The target is a SLOG family protein from Hyphomicrobiales.

Target sequence: MVRRVARATEEDMQRNAKQSTPDAGFRIAIIGSRTFSNTKLLTNIMDEHLDRATLIVSGGADGGDKMGARWARKNGLPTKIFEPDHKRYRHAYHHRNRLIVENCDLVVAFWDGRSTGTKYTIDYARKLGVDVRIVKF

Starting binder sequence: QEYDIDEPLELARDVYKMYTEMIENGDVEADENALKDVEDAKQEIEEFEAERAARKSGKKGKKKKQ

The predicted pose of the binder on its target:
């Protein structure tokens, strides 16, 4: 379990060992349709990953993203939030979702089976060889 | 200030390609919403390509179609 490592990790020793991997654990992206509202389902799914998770990656959108960030905070996990840049990109959400996938080891996708935006992110993750867990709701 | 359109154009092309593939593969139902998403992506590519072409020609030609 990654948590036991922290005690041997007074700053100086870990700095030498962790300089090249500032986040060497297991990064999990939580994505989902903005209409996803089932907090209980999200909690049940994410609790299965709690033992290995070291960082939660998500967007800043309402729904699944905010529920995922709340779950991470409740469990003492850091988060990395990628916001869409609407000023630079017309496909700001797709660009943002690419960044999410590029910064995680597993995508947990809460998907209604119809959202093309969520499916895009799933397919992009598979294209890059990032593991995907699809949770249909 | 002039913004870079090459990266956004490549993103738009990738979005269009992946949307059409997910529909062709049957991964999503080709309902009204999915088809609109595909058409929106196609229109955005056309708009970026027109902007890119206008910058390369150095002219802001009149749009005769509209």

All structures and binding effects here are predictions drawn from computer models, not measurements.

Q: The starting binder is the reference, the best design so far. In its second helix, E44 lies against target R90 and H91 and hydrogen-bonds to H91. What does E to T at position 44 do?

A: It is predicted to stabilize the complex, and this mutant becomes the reference. T44 keeps the hydrogen bond and packing with H91, while binder D4 gains a salt bridge to target R88. A shorter polar side chain may fit more easily here.

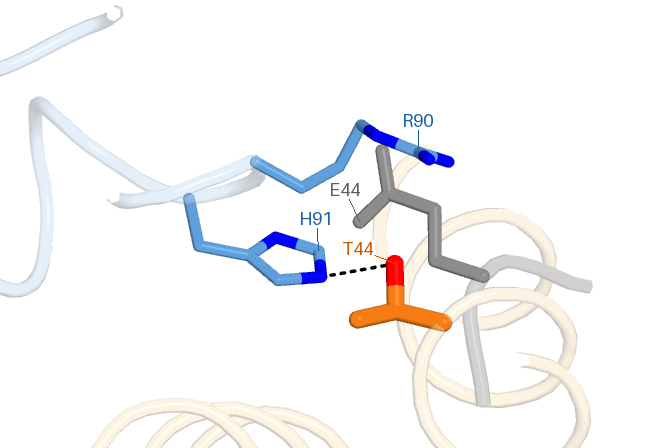
E to T at position 44 beside target R90 and H91, with the old side chain gray, the new one orange and target residues blue. Each close-up shows one of several predicted models, with close polar atoms joined by dashes; the discussion ignores those that don't recur across predictions.

Q: Binder A34, in the second helix, grazes target T116. What follows from A to H at position 34?

A: The model predicts a destabilized complex. H34 packs against T116 and hydrogen-bonds to the target backbone at R114, but the D4 salt bridge disappears. Burying a polar ring may cost more than its bond repays.

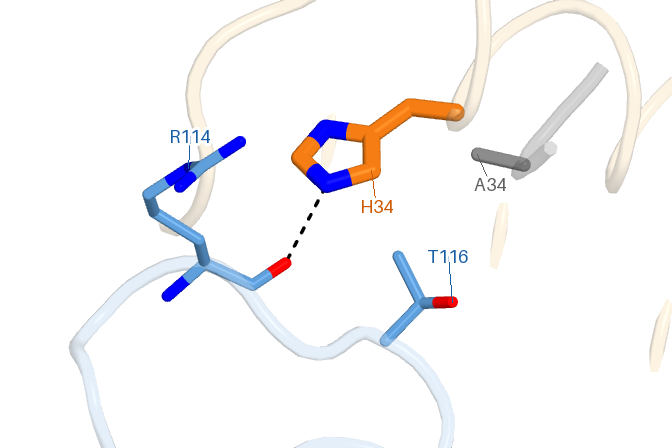
A to H at position 34, with target R114 and T116.

Q: In the first helix, E7 forms a salt bridge with target R88 and hydrogen-bonds to Y89, while V15 rests on target H94 and Y120. What about E to L at position 7 with V to Y at position 15?

A: Strong destabilization is predicted, and no reliable pose emerges. Leucine cannot make glutamate's polar bonds and tyrosine may be too large, but their effects cannot be separated.

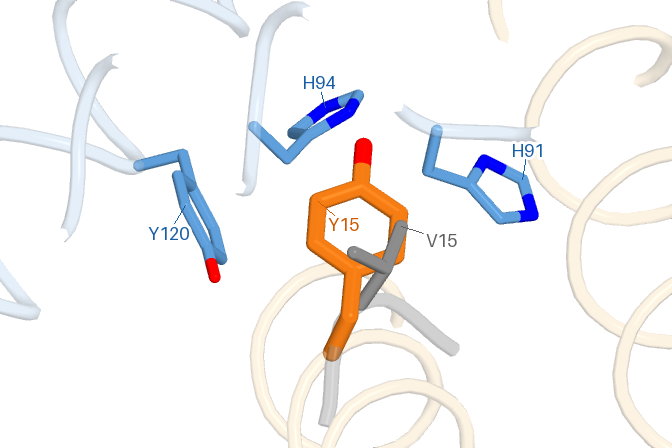
V to Y at position 15, overlaid on the reference pose, with target H91, H94 and Y120.

Q: Binder D40 only brushes target H91. Does D to N at position 40 matter?

A: Predicted stability is about unchanged, so the reference stays. N40 makes the same faint contact, suggesting that this charge contributes little.

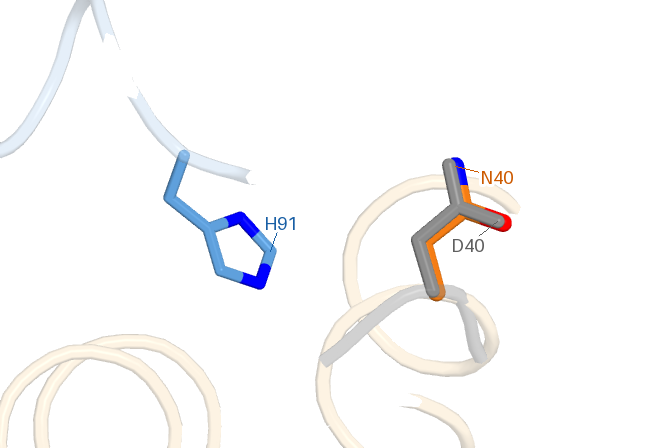
D to N at position 40, with target H91.

Q: Binder E7 bonds to target R88 and Y89, and M22, in the first helix, packs against target T116, K119 and Y120. What happens with E to T at position 7 and M to Q at position 22?

A: The pair is predicted to destabilize the complex greatly. The binder's placement becomes uncertain. Losing the salt bridge, losing methionine's nonpolar packing, or both could be responsible.

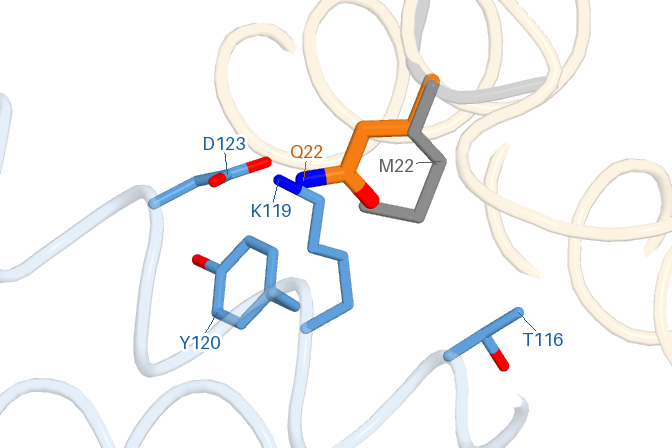
M to Q at position 22, overlaid on the reference pose, with target T116, K119, Y120 and D123.

Q: Binder L11, in the first helix, nestles among target Y89, H91, H94, H95 and R98. How does L to D at position 11 fare?

A: It is predicted to destabilize the complex severely. D11 forms a salt bridge with R98 but gives up the packing. A short charged group probably cannot replace a hydrophobic one among these rings.

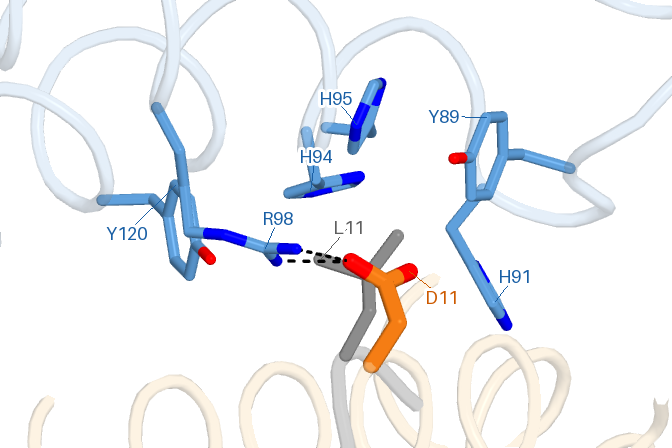
L to D at position 11, with target Y89, H91, H94, H95 and R98.

Q: Binder L11 fills that pocket, and A41, in the second helix, skims target H91. What if L to D at position 11 comes with A to Q at position 41?

A: Destabilization is predicted, though less than with D11 alone. D11 again pairs with R98, and binder D14 loses its bonds to target Y120 and K127. Q41 hardly reaches target H94, so the contacts do not explain the milder loss.

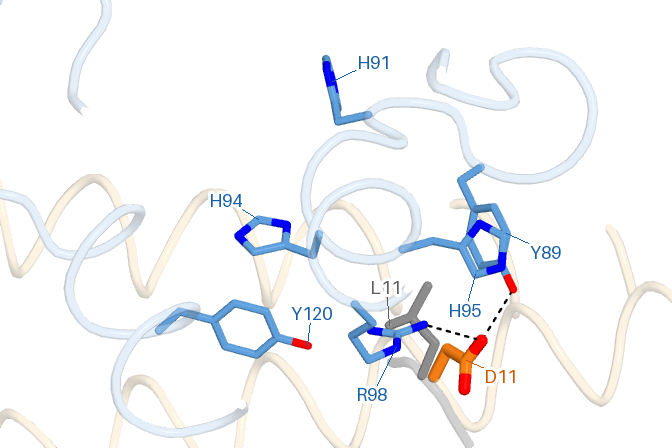
L to D at position 11 in the double mutant, with target Y89, H91, H94, H95 and R98.

Q: Binder E7 pairs with target R88, and A41 lightly touches target H91. What comes of E to R at position 7 plus A to N at position 41?

A: The complex is predicted to be far less stable, with no dependable pose. Repulsion between R7 and R88 is plausible, although N41 may contribute.

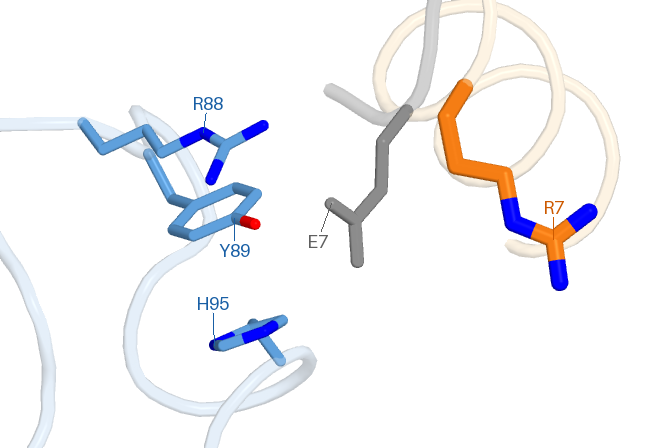
E to R at position 7, overlaid on the reference pose, with target R88, Y89 and H95.

Q: Binder D14, in the first helix, forms salt bridges with target R98 and K127 and a hydrogen bond with Y120. What is the effect of D to R at position 14?

A: A large destabilization is predicted. The model cannot place the binder with confidence, probably because a positive charge now faces positive neighbours.

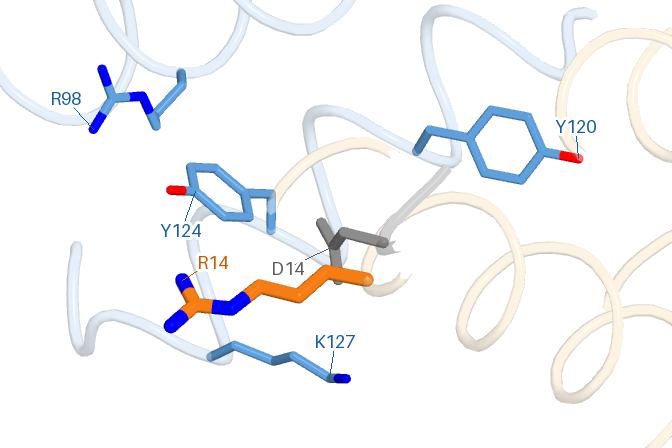
D to R at position 14, with target R98, Y120, Y124 and K127.

Q: Binder L11 packs between the target's rings and R98. How about L to N at position 11?

A: This is predicted to destabilize the complex. N11 touches Y89 and H95 and hydrogen-bonds to R98 and the H91 backbone. These bonds apparently do not make up for the reduced nonpolar packing.

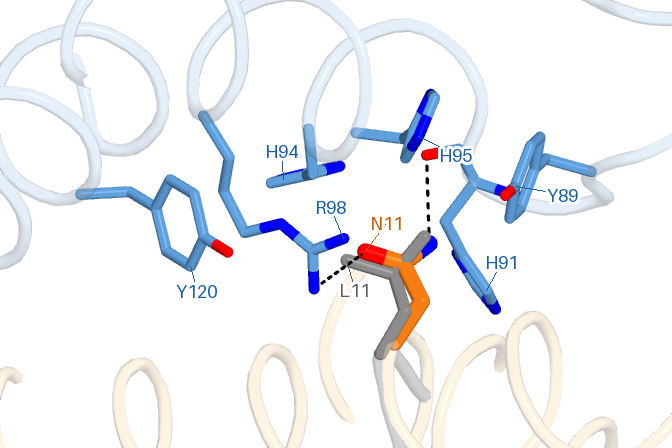
L to N at position 11, with target Y89, H91, H94, H95 and R98.

Q: Binder E10, in the first helix, has only marginal contact with target R98. What does E to Q at position 10 change?

A: The mutant is predicted to be about as stable as the reference and is not kept. Q10 has no lasting target contact, so the acid probably added little.

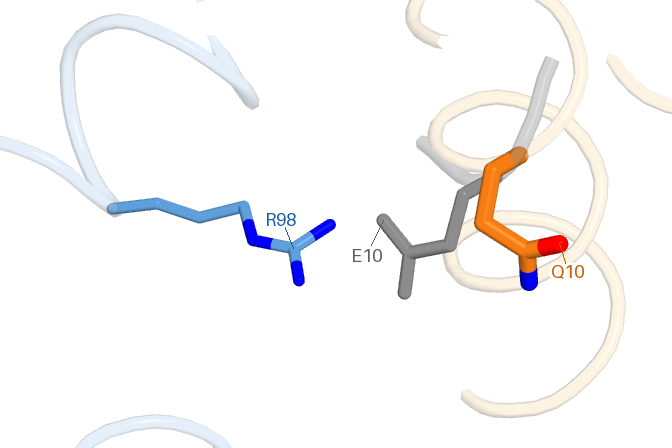
E to Q at position 10, with target R98.

Q: Binder A34 sits just within reach of target T116. What results from A to L at position 34?

A: The predicted effect is neutral, and the reference stands. L34 packs on T116, but binder M22 loses that contact and V28 loses target K119. Gains and losses may cancel.

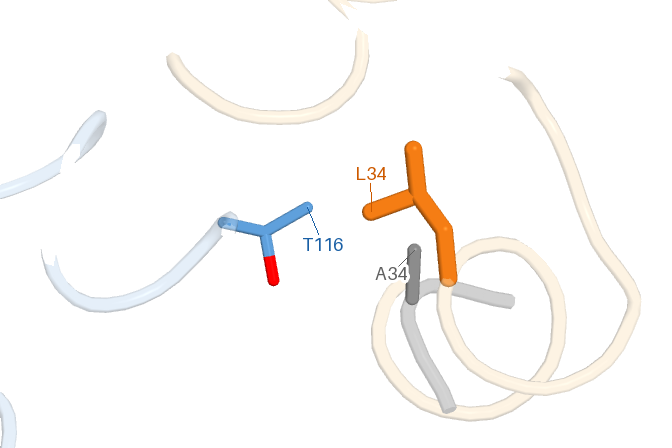
A to L at position 34, with target T116.

Q: Binder M22 lies against target T116, K119 and Y120. What does M to R at position 22 bring?

A: It is predicted to destabilize the complex sharply, leaving no trustworthy pose. Arginine puts a positive charge near K119 in a spot that seems to favor nonpolar packing.

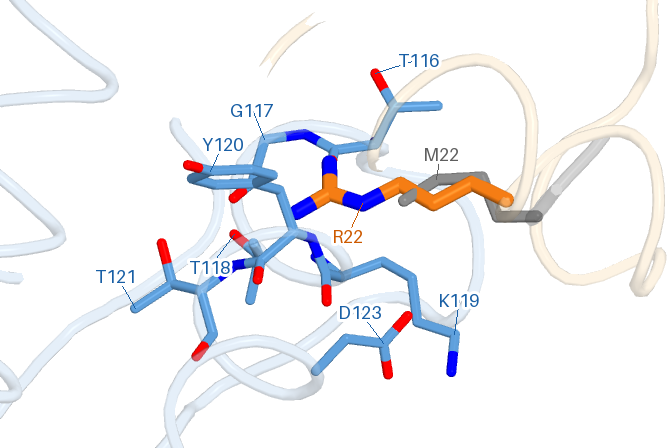
M to R at position 22, overlaid on the reference pose, with target T116 through T121 and D123.

Q: Binder V15 contacts target H94 and Y120. What happens with V to F at position 15?

A: Predicted stability falls steeply. F15 keeps those contacts and adds H91, but the binder shifts and E7 loses its hold on target R88 and Y89. The ring probably needs more room than the site offers.

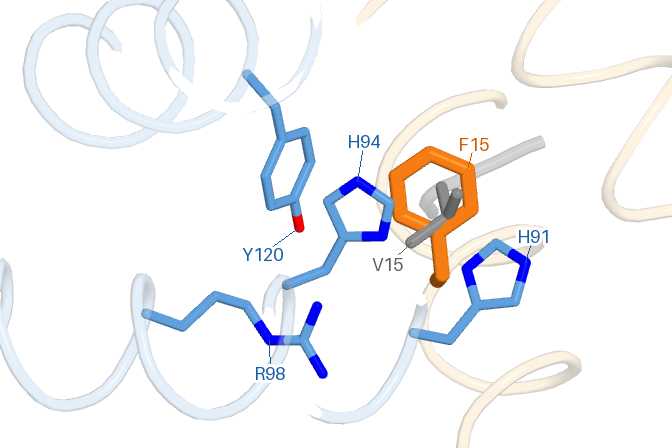
V to F at position 15, with target H91, H94, R98 and Y120.

Q: Binder A12, in the first helix, grazes target H91, and V28, in a loop, packs against target T116 and K119. What about A to I at position 12 with V to I at position 28?

A: Together they are predicted to destabilize the complex. I12 finds no steady partner, while I28 touches target W111, R114 and K119. Binder L11 loses H91 and D14 loses its bond to Y120, so extra bulk at either position may unsettle the first helix.

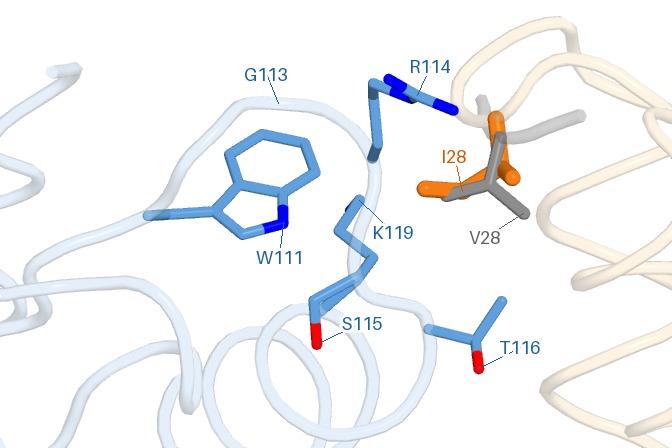
V to I at position 28, with target W111, R114, T116 and K119.

Q: Binder L11 and V15 share the target surface around H94. How do L to F at position 11 and V to L at position 15 fare together?

A: Little change in stability is predicted, and neither is carried forward. F11 retains leucine's partners and L15 adds H91, while binder Y19 loses its packing on target Y120. Preserving hydrophobic character may explain the tolerance.

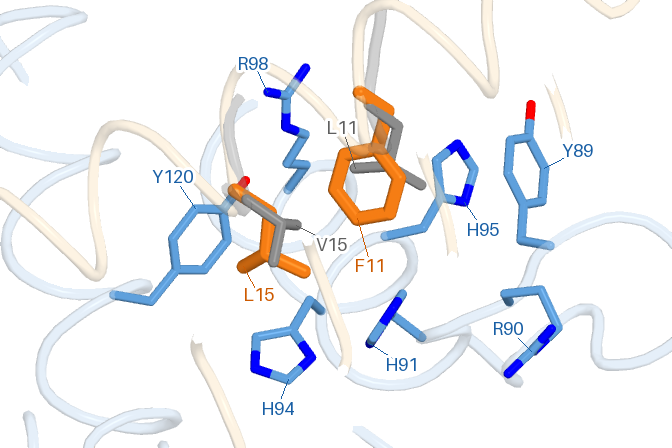
L to F at position 11 and V to L at position 15, with target Y89, H91, H94, H95, R98 and Y120.

Q: Binder E7 bonds to target R88 and Y89. What follows from E to W at position 7?

A: The mutation is predicted to destabilize the complex. W7 leans on target H95 instead, and binder D27 loses its salt bridge to K119. Ring packing seems a poor substitute for glutamate's polar bonds.

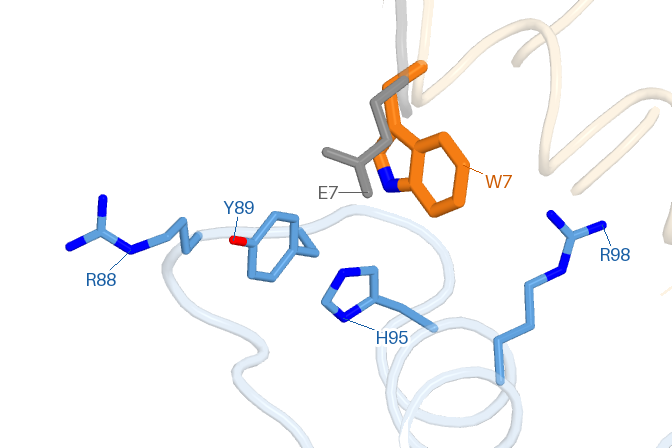
E to W at position 7, with target R88, Y89, H95 and R98.

Q: Binder F48, in the second helix, has no steady target contact in the reference. What does F to Y at position 48 do?

A: Stabilization is predicted, making this mutant the reference. Y48 only brushes target R88 and R90. Its hydroxyl may suit this polar edge, but such faint contacts leave the gain largely unexplained.

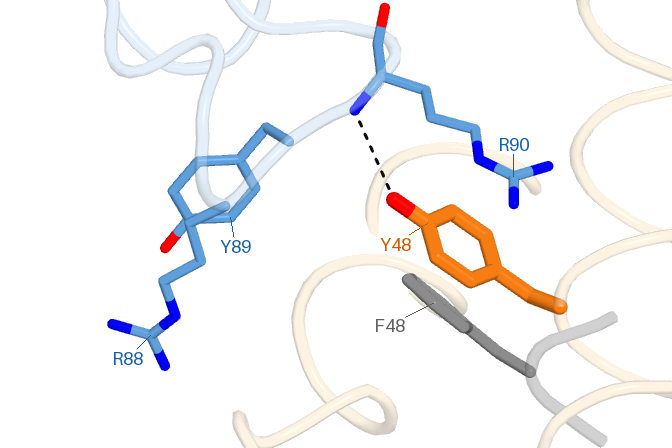
F to Y at position 48, with target R88, Y89 and R90.

Q: Binder P8, in the first helix, rests on target Y89, and A41 skims target H91. What comes of P to N at position 8 with A to V at position 41?

A: The pair is predicted to stabilize the complex, and both are kept. N8 still packs on Y89 and hydrogen-bonds to the target backbone at R88 and R90, which proline's side chain cannot do. V41 remains marginal, and binder Y3 now meets R88. The new bonds are a plausible cause, but neither mutation is tested alone.

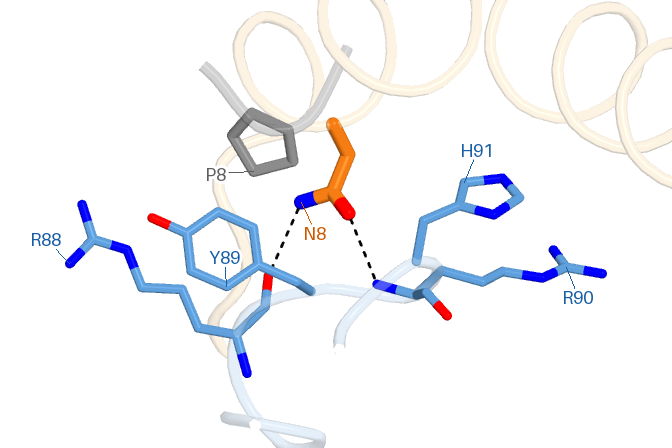
P to N at position 8, with target R88, Y89, R90 and H91.

The best design overall carries N8, V41, T44 and Y48 and is predicted to form a much more stable complex than the starting binder.

Final binder sequence: QEYDIDENLELARDVYKMYTEMIENGDVEADENALKDVEDVKQTIEEYEAERAARKSGKKGKKKKQ

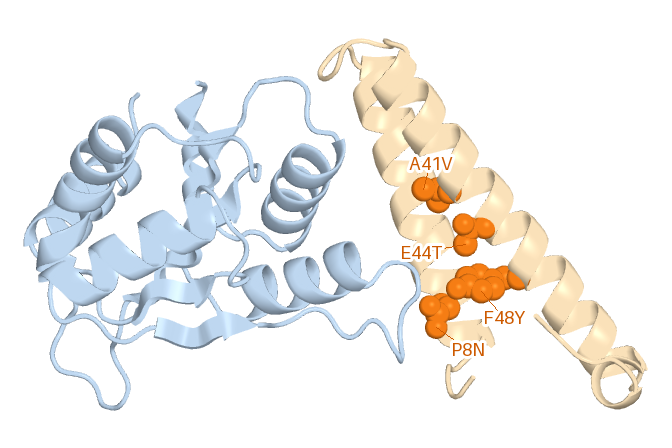
The final complex, with the target pale blue, the binder pale orange and side chains that differ from the start as orange spheres.

The predictions favor a first helix that combines acidic and hydrophobic side chains. Binder E7 should face target R88 and Y89, and D14 should face R98 and K127. Position 11 needs a hydrophobic residue against target H91, H95 and R98, position 15 a modest nonpolar one against H94 and Y120, and position 22 does best with methionine against T116, K119 and Y120. Binder M18 and Y19 also line this surface but remain untested.

Near the target loop from R88 to H91, the models favor uncharged hydrogen-bonding residues: T44, Y48 and N8, the last tested only alongside V41. They disfavor replacing E7, positive charge at 14 or 22, small polar residues at 11, an aromatic ring at 15 and histidine at 34.